Side-chain swaps in a nanobody against a Williamsia TY-Chap domain protein

The target, a TY-Chap C-terminal domain-containing protein from Williamsia (possibly a single domain of it): MASRRTGTPRTGTRGISDELEQLLTLSRAQIDRALTDDGARDGLIELSLDEDLELREAAAAALDRGDDEHARAYEQEASAWRHTARLLRGETGSDRSARSRTA

The starting binder, a 122-residue nanobody: QVQLVESGGGLVQAGASLRLSCAASGSIGIHLIKYMGWYRQAPGKQRELVAAIERVLGDTNYADSVKGRFTISRDRAKNMVYLQMNSLKPEDTAVYYCNFDYKFFGVLYESWGQGTQVTVSS

Backbone model:
Amino acid sequence: MASRRTGTPRTGTRGISDELEQLLTLSRAQIDRALTDDGARDGLIELSLDEDLELREAAAAALDRGDDEHARAYEQEASAWRHTARLLRGETGSDRSARSRTA
Amino acid sequence: QVQLVESGGGLVQAGASLRLSCAASGSIGIHLIKYMGWYRQAPGKQRELVAAIERVLGDTNYADSVKGRFTISRDRAKNMVYLQMNSLKPEDTAVYYCNFDYKFFGVLYESWGQGTQVTVSS
Repeated sequence: MASRRTGTPRTGTRGISDELEQLLTLSRAQIDRALTDDGARDGLIELSLDEDLELREAAAAALDRGDDEHARAYEQEASAWRHTARLLRGETGSDRSARSRTA
Repeated sequence: QVQLVESGGGLVQAGASLRLSCAASGSIGIHLIKYMGWYRQAPGKQRELVAAIERVLGDTNYADSVKGRFTISRDRAKNMVYLQMNSLKPEDTAVYYCNFDYKFFGVLYESWGQGTQVTVSS
């Protein structure tokens, strides 16, 4: 049975918060801290990249045992952690032009 | 599918400790688990959250009634989650359910165990 967690999308930093929450990688508390504390943000980038690596190792192990479906699922989750790191480094990269134009 | 097996319940005296364990069986979801938690349901009551842990980063959340007495932890290498329950009280008497949220191709699913009885006598 599938269920989803809902976020509270808002403008500005809350839009980034909604994107991060929808990736289902960081906790809400960690997202909130990353958006207000540069040191916490840097630490969470490193943790995200560490998780990416562990999942890609799990994907390789799944391939070795012939479990292609789990290998792809692990790689997709690893990509969510890379996306998390990218959002934390680049804010809202795909929406950067819209934010810049309002300045 | 992920099957969850709880263990460690039982009958104990007030003030005692118990450790509940939950294992996910099957290969699906072992590295894809996002949240692991324990819920409880006493007779005539709604099922309530006891404790939850985010699997990867370890953030925890506890019901106020168990803070300081219960500790949730996980072991990623063993695909296990634990609930250490100290200073048990009669009001902790309930069926305890393990609950995992896992992510499979971007979609969030959840699984529930069958429950393990914890009974605390005064």

Residues are numbered sequentially along each chain, not by an antibody scheme. All structures and outcomes here are computed predictions, not measurements.

The site is mostly helical, and the nanobody meets it with all three binding loops, the CDRs. In CDR1, His31 and Leu32 lie against a patch formed by target Leu55, Ala58, Tyr74 and Glu77. In CDR2, Arg55 forms a salt bridge with target Glu51, while Val56 and Leu57 rest near target Gln30, Leu47 and Trp81. In CDR3, Phe104 and Phe105 cover the helix from target Glu69 to Gln76, and Lys103 pairs with target Glu77. Binder Lys34 and Lys103 also hydrogen-bond to the backbone around target Leu24.

Every swap is made in the binder. Each variant is built on and compared with the baseline, the best design up to that point.

1. If the binder is given Asp59→Ser/Phe105→Gly, it is predicted to bind worse. In CDR3, Phe105 spreads its ring over target Glu69, Arg72, Ala73 and Gln76, a surface that glycine only grazes. In CDR2, Ser59 loses the hydrogen bond that aspartate makes to target Gln30, and binder Lys103 also comes away from target Leu24. Either swap could account for the decline, and neither is kept.

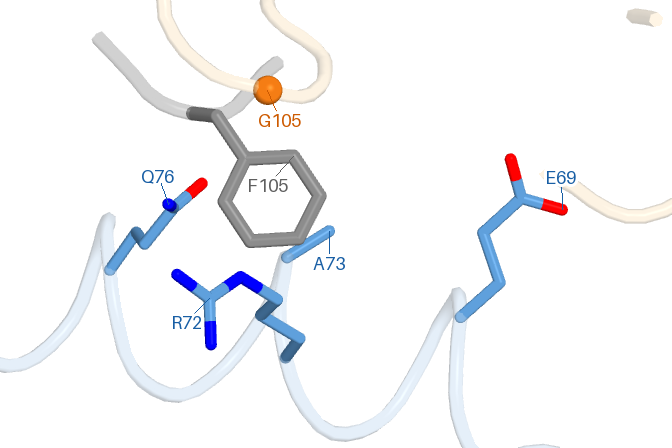
Binder Phe105→Gly beside target Glu69, Arg72, Ala73 and Gln76, with the old side chain in gray, the new one in orange and target residues in blue. These views use one predicted model apiece and draw its polar contacts as dashes; the text follows the consensus of the predictions, so the two can differ.

2. The Ser27→His change seems to do nothing for predicted binding. This CDR1 serine only brushes target Arg65, Asp67, His70 and Tyr74. The histidine variant has a hydrogen bond to target His70, but makes it through the binder's backbone, so the larger side chain probably adds little. Serine stays.

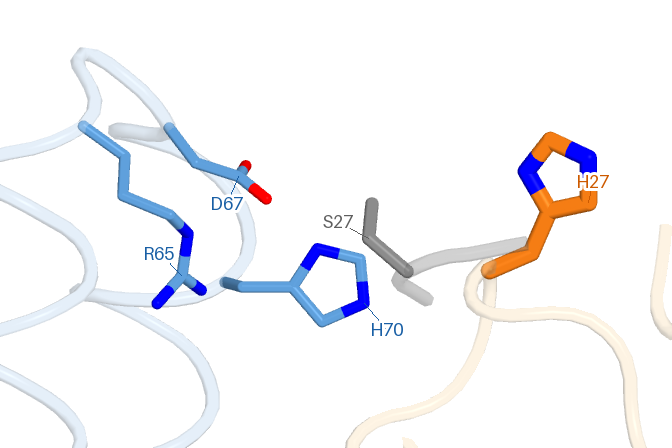
Binder Ser27→His with target Arg65, Asp67 and His70.

3. The Leu57→Ser variant is expected to bind more tightly than the baseline. Leucine at this CDR2 position leans on target Gln30 and Leu47, whereas serine hydrogen-bonds to Gln30. A small hydroxyl plausibly suits the glutamine's polar amide better than a bulky hydrocarbon does. This variant becomes the baseline.

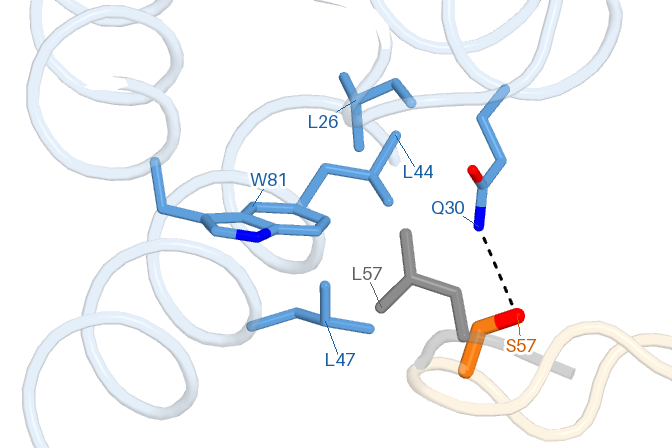
Binder Leu57→Ser with target Leu26, Gln30, Leu44, Leu47 and Trp81.

4. With Leu32→Asn/Leu108→Ser, the binder will likely bind far worse, according to the model. In the baseline, Leu32 of CDR1 sits against target Tyr74 and Glu77, and Leu108 of CDR3 against target Leu24. The variant has no reliable predicted pose, so its contacts cannot be read. Losing hydrophobic cover in two places is a reasonable explanation, though the share of each swap is unknown. Both leucines remain.

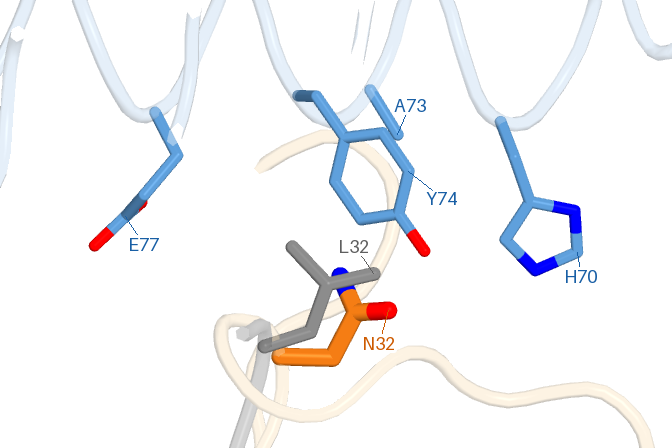
Binder Leu32→Asn, overlaid on the baseline's pose, with target His70, Ala73, Tyr74 and Glu77.

5. The Val56→Ala change appears to make no difference to predicted binding. Valine in CDR2 touches target Leu47, Glu51 and Trp81. Alanine keeps Glu51 and Trp81 but falls short of Leu47, and binder Phe105 loses touch with target Gln76. A small nonpolar group seems sufficient here, but the baseline keeps valine.

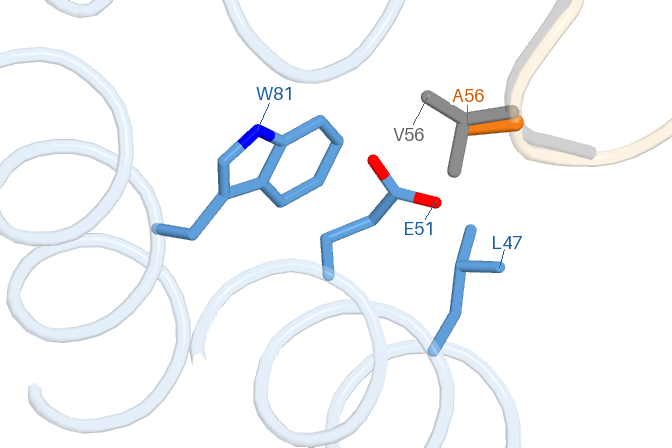
Binder Val56→Ala with target Leu47, Glu51 and Trp81.

6. The Val56→His variant is predicted to bind less tightly than the baseline. Like alanine, histidine retains target Glu51 and Trp81 and gives up Leu47. Since alanine tolerates that loss, the likelier cause is a larger, polar ring in a partly hydrophobic spot. A new salt bridge from binder Arg55 to target Glu54 does not compensate, and the swap is dropped.

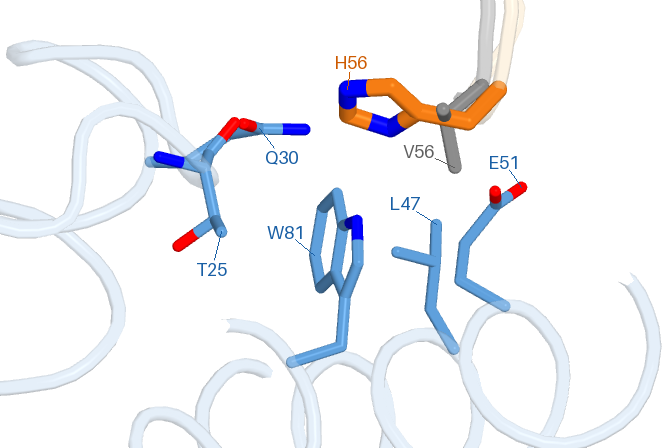
Binder Val56→His with target Thr25, Gln30, Leu47, Glu51 and Trp81.

7. Given His31→Gln/Val56→Pro, the binder is expected to bind better. In CDR1, glutamine holds histidine's contacts with target Leu55 and Ala58 but not with Glu54. Proline meets the same target residues as valine: Leu47, Glu51 and Trp81. The contacts therefore do not explain the gain. Proline is compact and nonpolar and may stiffen CDR2, but its effect cannot be separated from glutamine's. Both swaps enter the baseline.

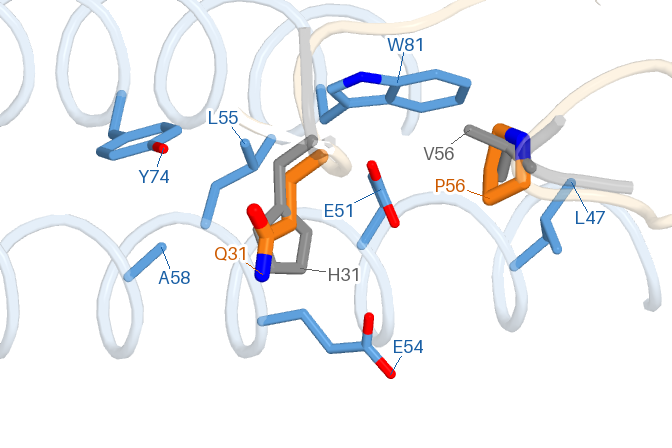
Binder His31→Gln/Val56→Pro with target Leu47, Glu51, Glu54, Leu55, Ala58, Tyr74 and Trp81.

8. The Leu32→Tyr/Asp59→Glu change seems to leave predicted binding where it is. Tyrosine keeps leucine's contact with target Tyr74, trades Glu77 for His70 and Ala73, and hydrogen-bonds to His70. Asp59 hardly reaches target Gln30 and Arg33 in this baseline, whereas the longer glutamate forms a salt bridge with Arg33. Meanwhile, binder Phe105 slips off target Gln76. New polar bonds need not bring a net gain, perhaps because they displace equally good bonds to water. Neither swap is adopted.

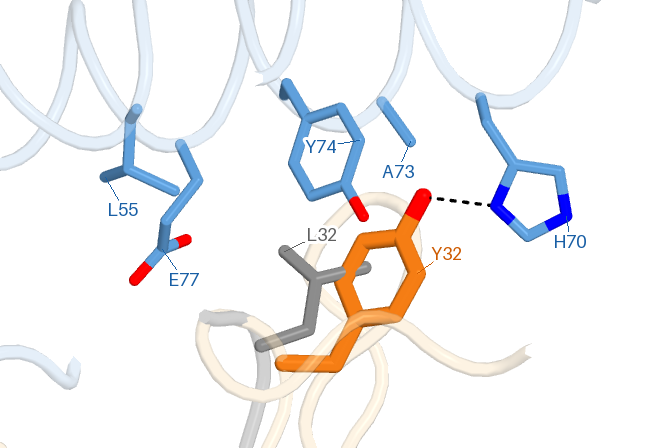
Binder Leu32→Tyr with target Leu55, His70, Ala73, Tyr74 and Glu77.

9. The Arg55→Thr/Gly106→Asp variant is computed to bind more weakly than the baseline. Threonine gives up the salt bridge to target Glu51 and finds no lasting partner. In CDR3, where glycine skims target Leu24 and Gln76, aspartate gains a hydrogen bond to Gln76 but brings negative charge close to Glu77. Both swaps appear ill matched to an acidic surface, and both are discarded.

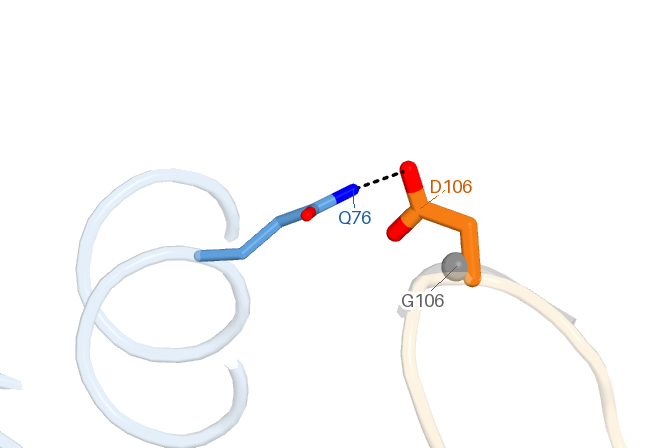
Binder Gly106→Asp with target Gln76.

10. If the binder is given Arg55→Glu alone, it is predicted to bind worse. The salt bridge to target Glu51 disappears, and the new glutamate makes no consistent contact with the target. This single swap points to the value of positive charge facing target Glu51 and Glu54, which would tend to repel another carboxylate. Arginine stays.

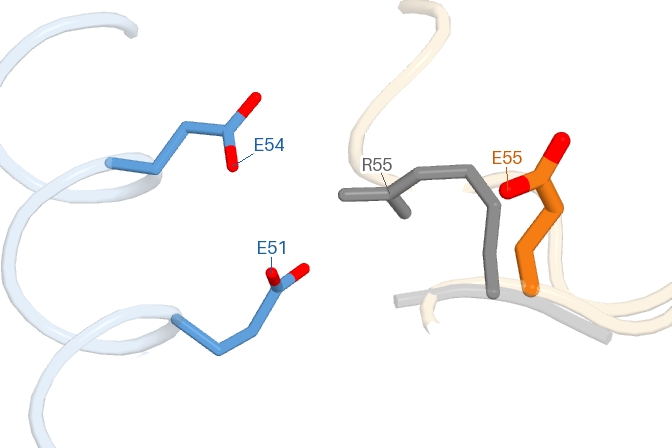
Binder Arg55→Glu with target Glu51 and Glu54.

11. The Pro56→Val/Phe105→Leu change seems to hurt predicted binding. Valine touches the same target residues as proline. Leucine still reaches target Arg72 and Ala73, but not the Glu69 and Gln76 that the phenyl ring also covers. Elsewhere, binder Leu32 gains contact with target Ala73, and binder Lys103 loses its hydrogen bond to the backbone of target Leu24. Reduced coverage of the helix, a looser CDR2 or both could be responsible. The baseline stands.

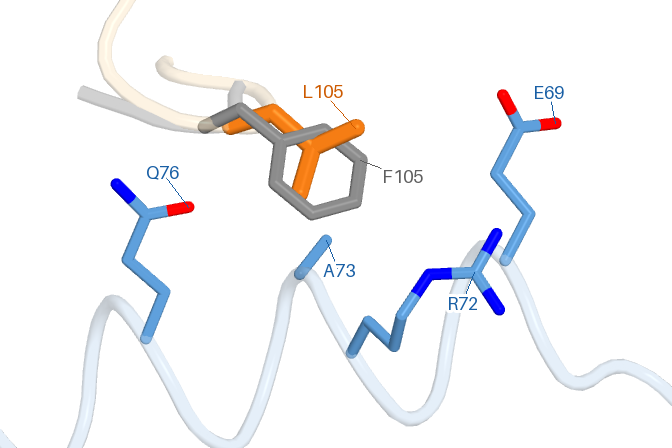
Binder Phe105→Leu with target Glu69, Arg72, Ala73 and Gln76.

12. The Ile28→Ser/Arg55→His variant is expected to bind less well than the baseline. Position 28 in CDR1 is marginal with either side chain, brushing target His70 and, as serine, Tyr74. His55 lies against target Glu51 and hydrogen-bonds to it, but histidine is mostly uncharged at neutral pH and the salt bridge is gone. Binder Lys34 also loses a hydrogen bond to the backbone of target Thr25. The result fits a need for charge at position 55, without isolating it. Neither swap is kept.

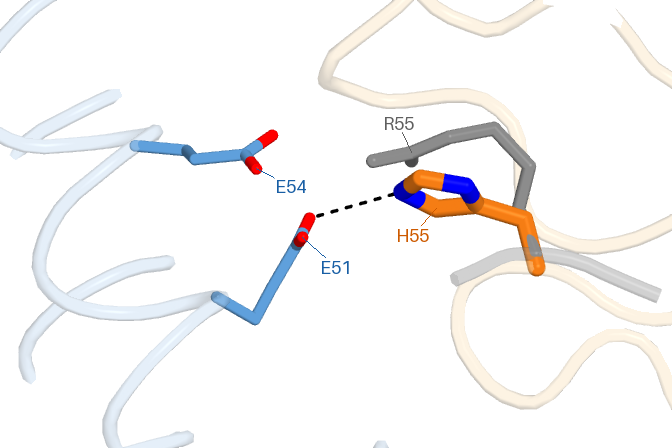
Binder Arg55→His with target Glu51 and Glu54.

13. With Glu54→Asp/Ser57→Ile in CDR2, the binder is predicted to bind far worse. Binder Glu54 grazes target Ser27 and Gln30, and aspartate grazes only Ser27. At position 57, serine and isoleucine alike make only faint contact with target Gln30 and Leu47 in these models. The bond from binder Lys34 to the backbone of target Thr25 is lost again. Such small differences do not explain so large a fall, although a bulky residue at 57 runs against the preference seen in variant 3. The pair is rejected.

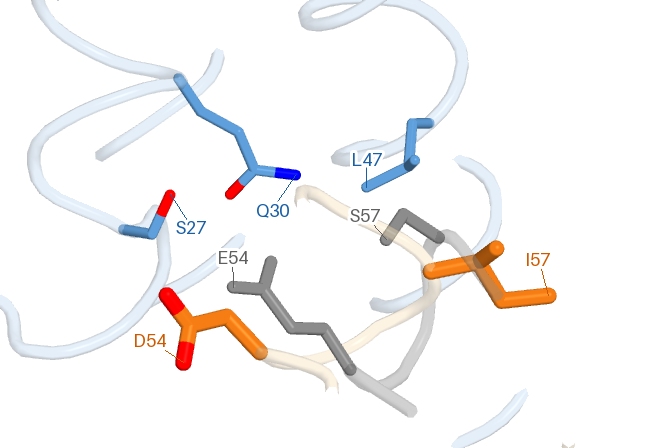
Binder Glu54→Asp/Ser57→Ile with target Ser27, Gln30 and Leu47.

14. The Tyr35→Ser/Glu54→Asp change seems to help predicted binding. Binder Asp54 now hydrogen-bonds to target Gln30, which the glutamate only skims. Position 35 in CDR1 has no persistent target contact as tyrosine or serine, so any effect is probably indirect, perhaps through the room left for neighboring loops. Asp54 also appears in variant 13, which casts suspicion on Ile57 there, but its own effect may depend on the accompanying swap. Both changes join the baseline.

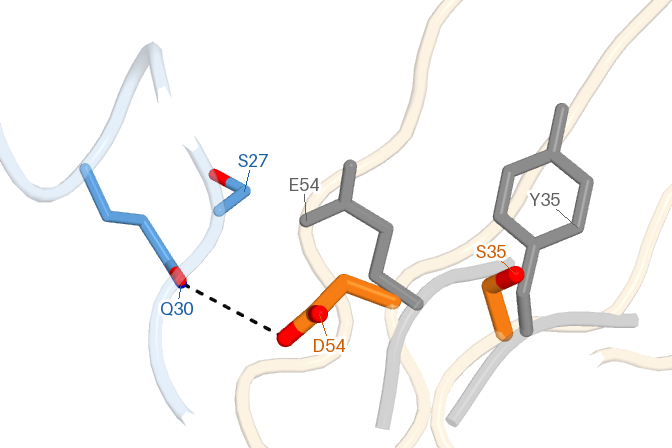
Binder Tyr35→Ser/Glu54→Asp with target Ser27 and Gln30.

15. The Leu32→Lys/Gly106→Val variant is likely, by the model's estimate, to bind far more weakly than the baseline. Leu32 nestles against target Ala73, Tyr74 and Glu77, while Gly106 is at the edge of target Leu24 and Gln76. No dependable pose emerges for the variant. As in variant 4, position 32 loses its hydrophobic character, and burying lysine's charge could be costly despite the nearby glutamate. Valine might also strain CDR3. Neither swap is carried forward.

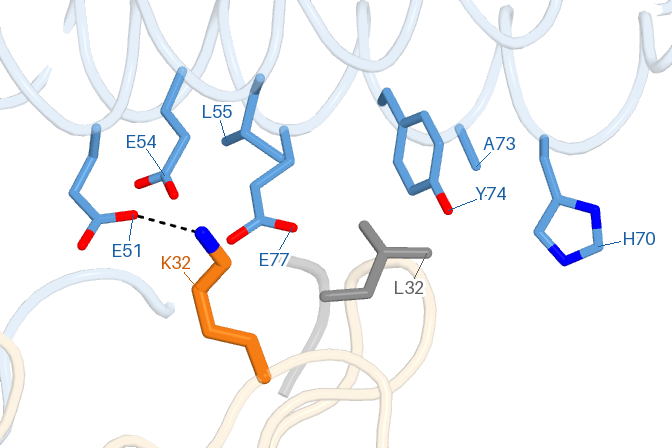
Binder Leu32→Lys with target Glu51, Glu54, Leu55, His70, Ala73, Tyr74 and Glu77.

16. If the binder is given Gln31→Tyr/Gly106→Lys, it is expected to bind no differently. Tyrosine keeps glutamine's contacts with target Leu55 and Ala58 and adds Glu54. Lysine settles against target Gln76 as binder Phe105 loses it, so one contact may simply replace another. Position 106 evidently need not be glycine, at least in this pairing. The baseline is unchanged.

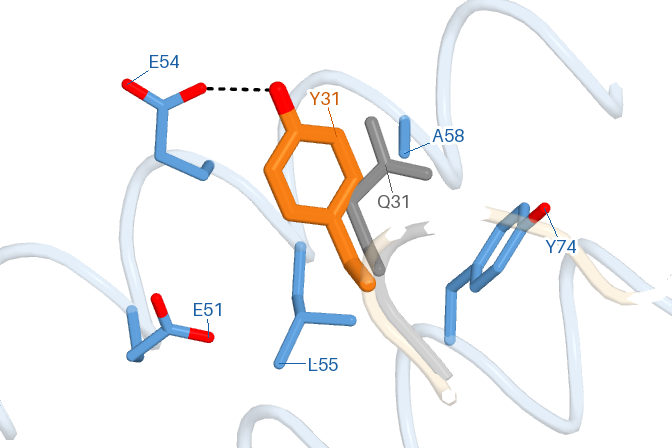
Binder Gln31→Tyr with target Glu51, Glu54, Leu55, Ala58 and Tyr74.

17. The Asp101→Glu change seems to have no effect on predicted binding. Neither acid at this CDR3 position makes lasting contact with the target, so a neutral result is unsurprising. Binder Asp59 gains a hydrogen bond to target Gln30, without evident benefit. Aspartate stays.

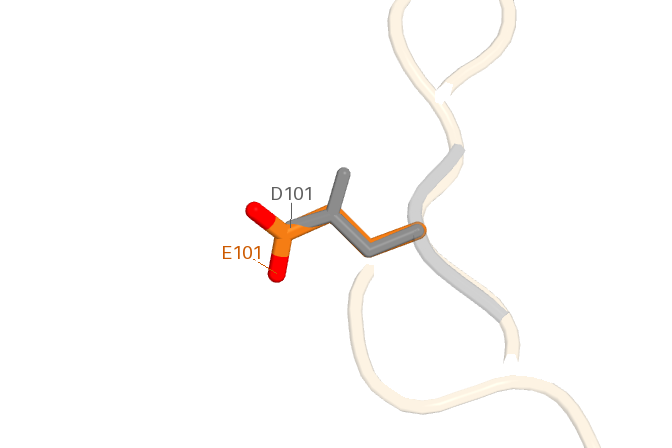
Binder Asp101→Glu, with no target residue near enough to be drawn.

The best design is variant 14, which carries His31→Gln/Tyr35→Ser/Glu54→Asp/Val56→Pro/Leu57→Ser. Its interface is modelled with confidence, and it is predicted to bind far better than the starting nanobody.

Its sequence: QVQLVESGGGLVQAGASLRLSCAASGSIGIQLIKSMGWYRQAPGKQRELVAAIDRPSGDTNYADSVKGRFTISRDRAKNMVYLQMNSLKPEDTAVYYCNFDYKFFGVLYESWGQGTQVTVSS

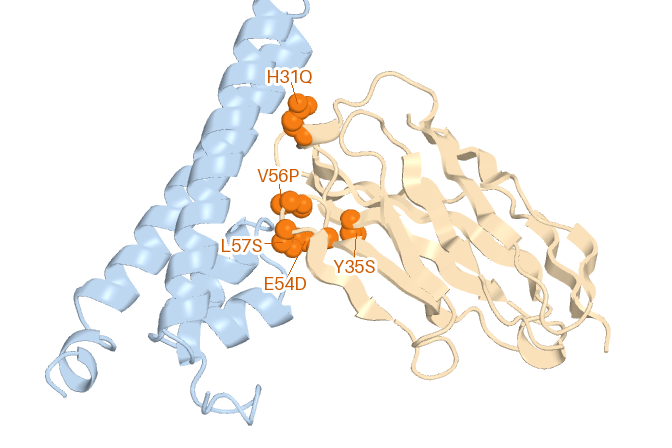
The final complex, with the target in pale blue, the binder in pale orange and the side chains that differ from the start as orange spheres.

Against this target, the predictions favor hydrophobic cover on the helices. The binder does well with Leu32 against target Ala73 and Tyr74, where tyrosine also appears acceptable, and with aromatic rings at 104 and 105 along target Glu69 to Gln76. Position 56 suits a compact nonpolar residue beside target Leu47 and Trp81.

The favored polar contacts are binder Arg55 with target Glu51, and short side chains, binder Asp54 and Ser57, hydrogen-bonded to target Gln30. In the final model, binder Asp59 pairs with target Arg33, Lys103 pairs with target Glu77, and Lys34 and Lys103 hold the target backbone from Leu23 to Thr25, although neither lysine is tested by a swap.

The predictions argue against removing the positive charge at binder position 55, placing histidine at 56 or keeping a bulky hydrophobic residue at 57. On the weaker evidence of paired swaps, they also disfavor asparagine or lysine at 32, a smaller residue at 105, and an acid at 106 near target Glu77.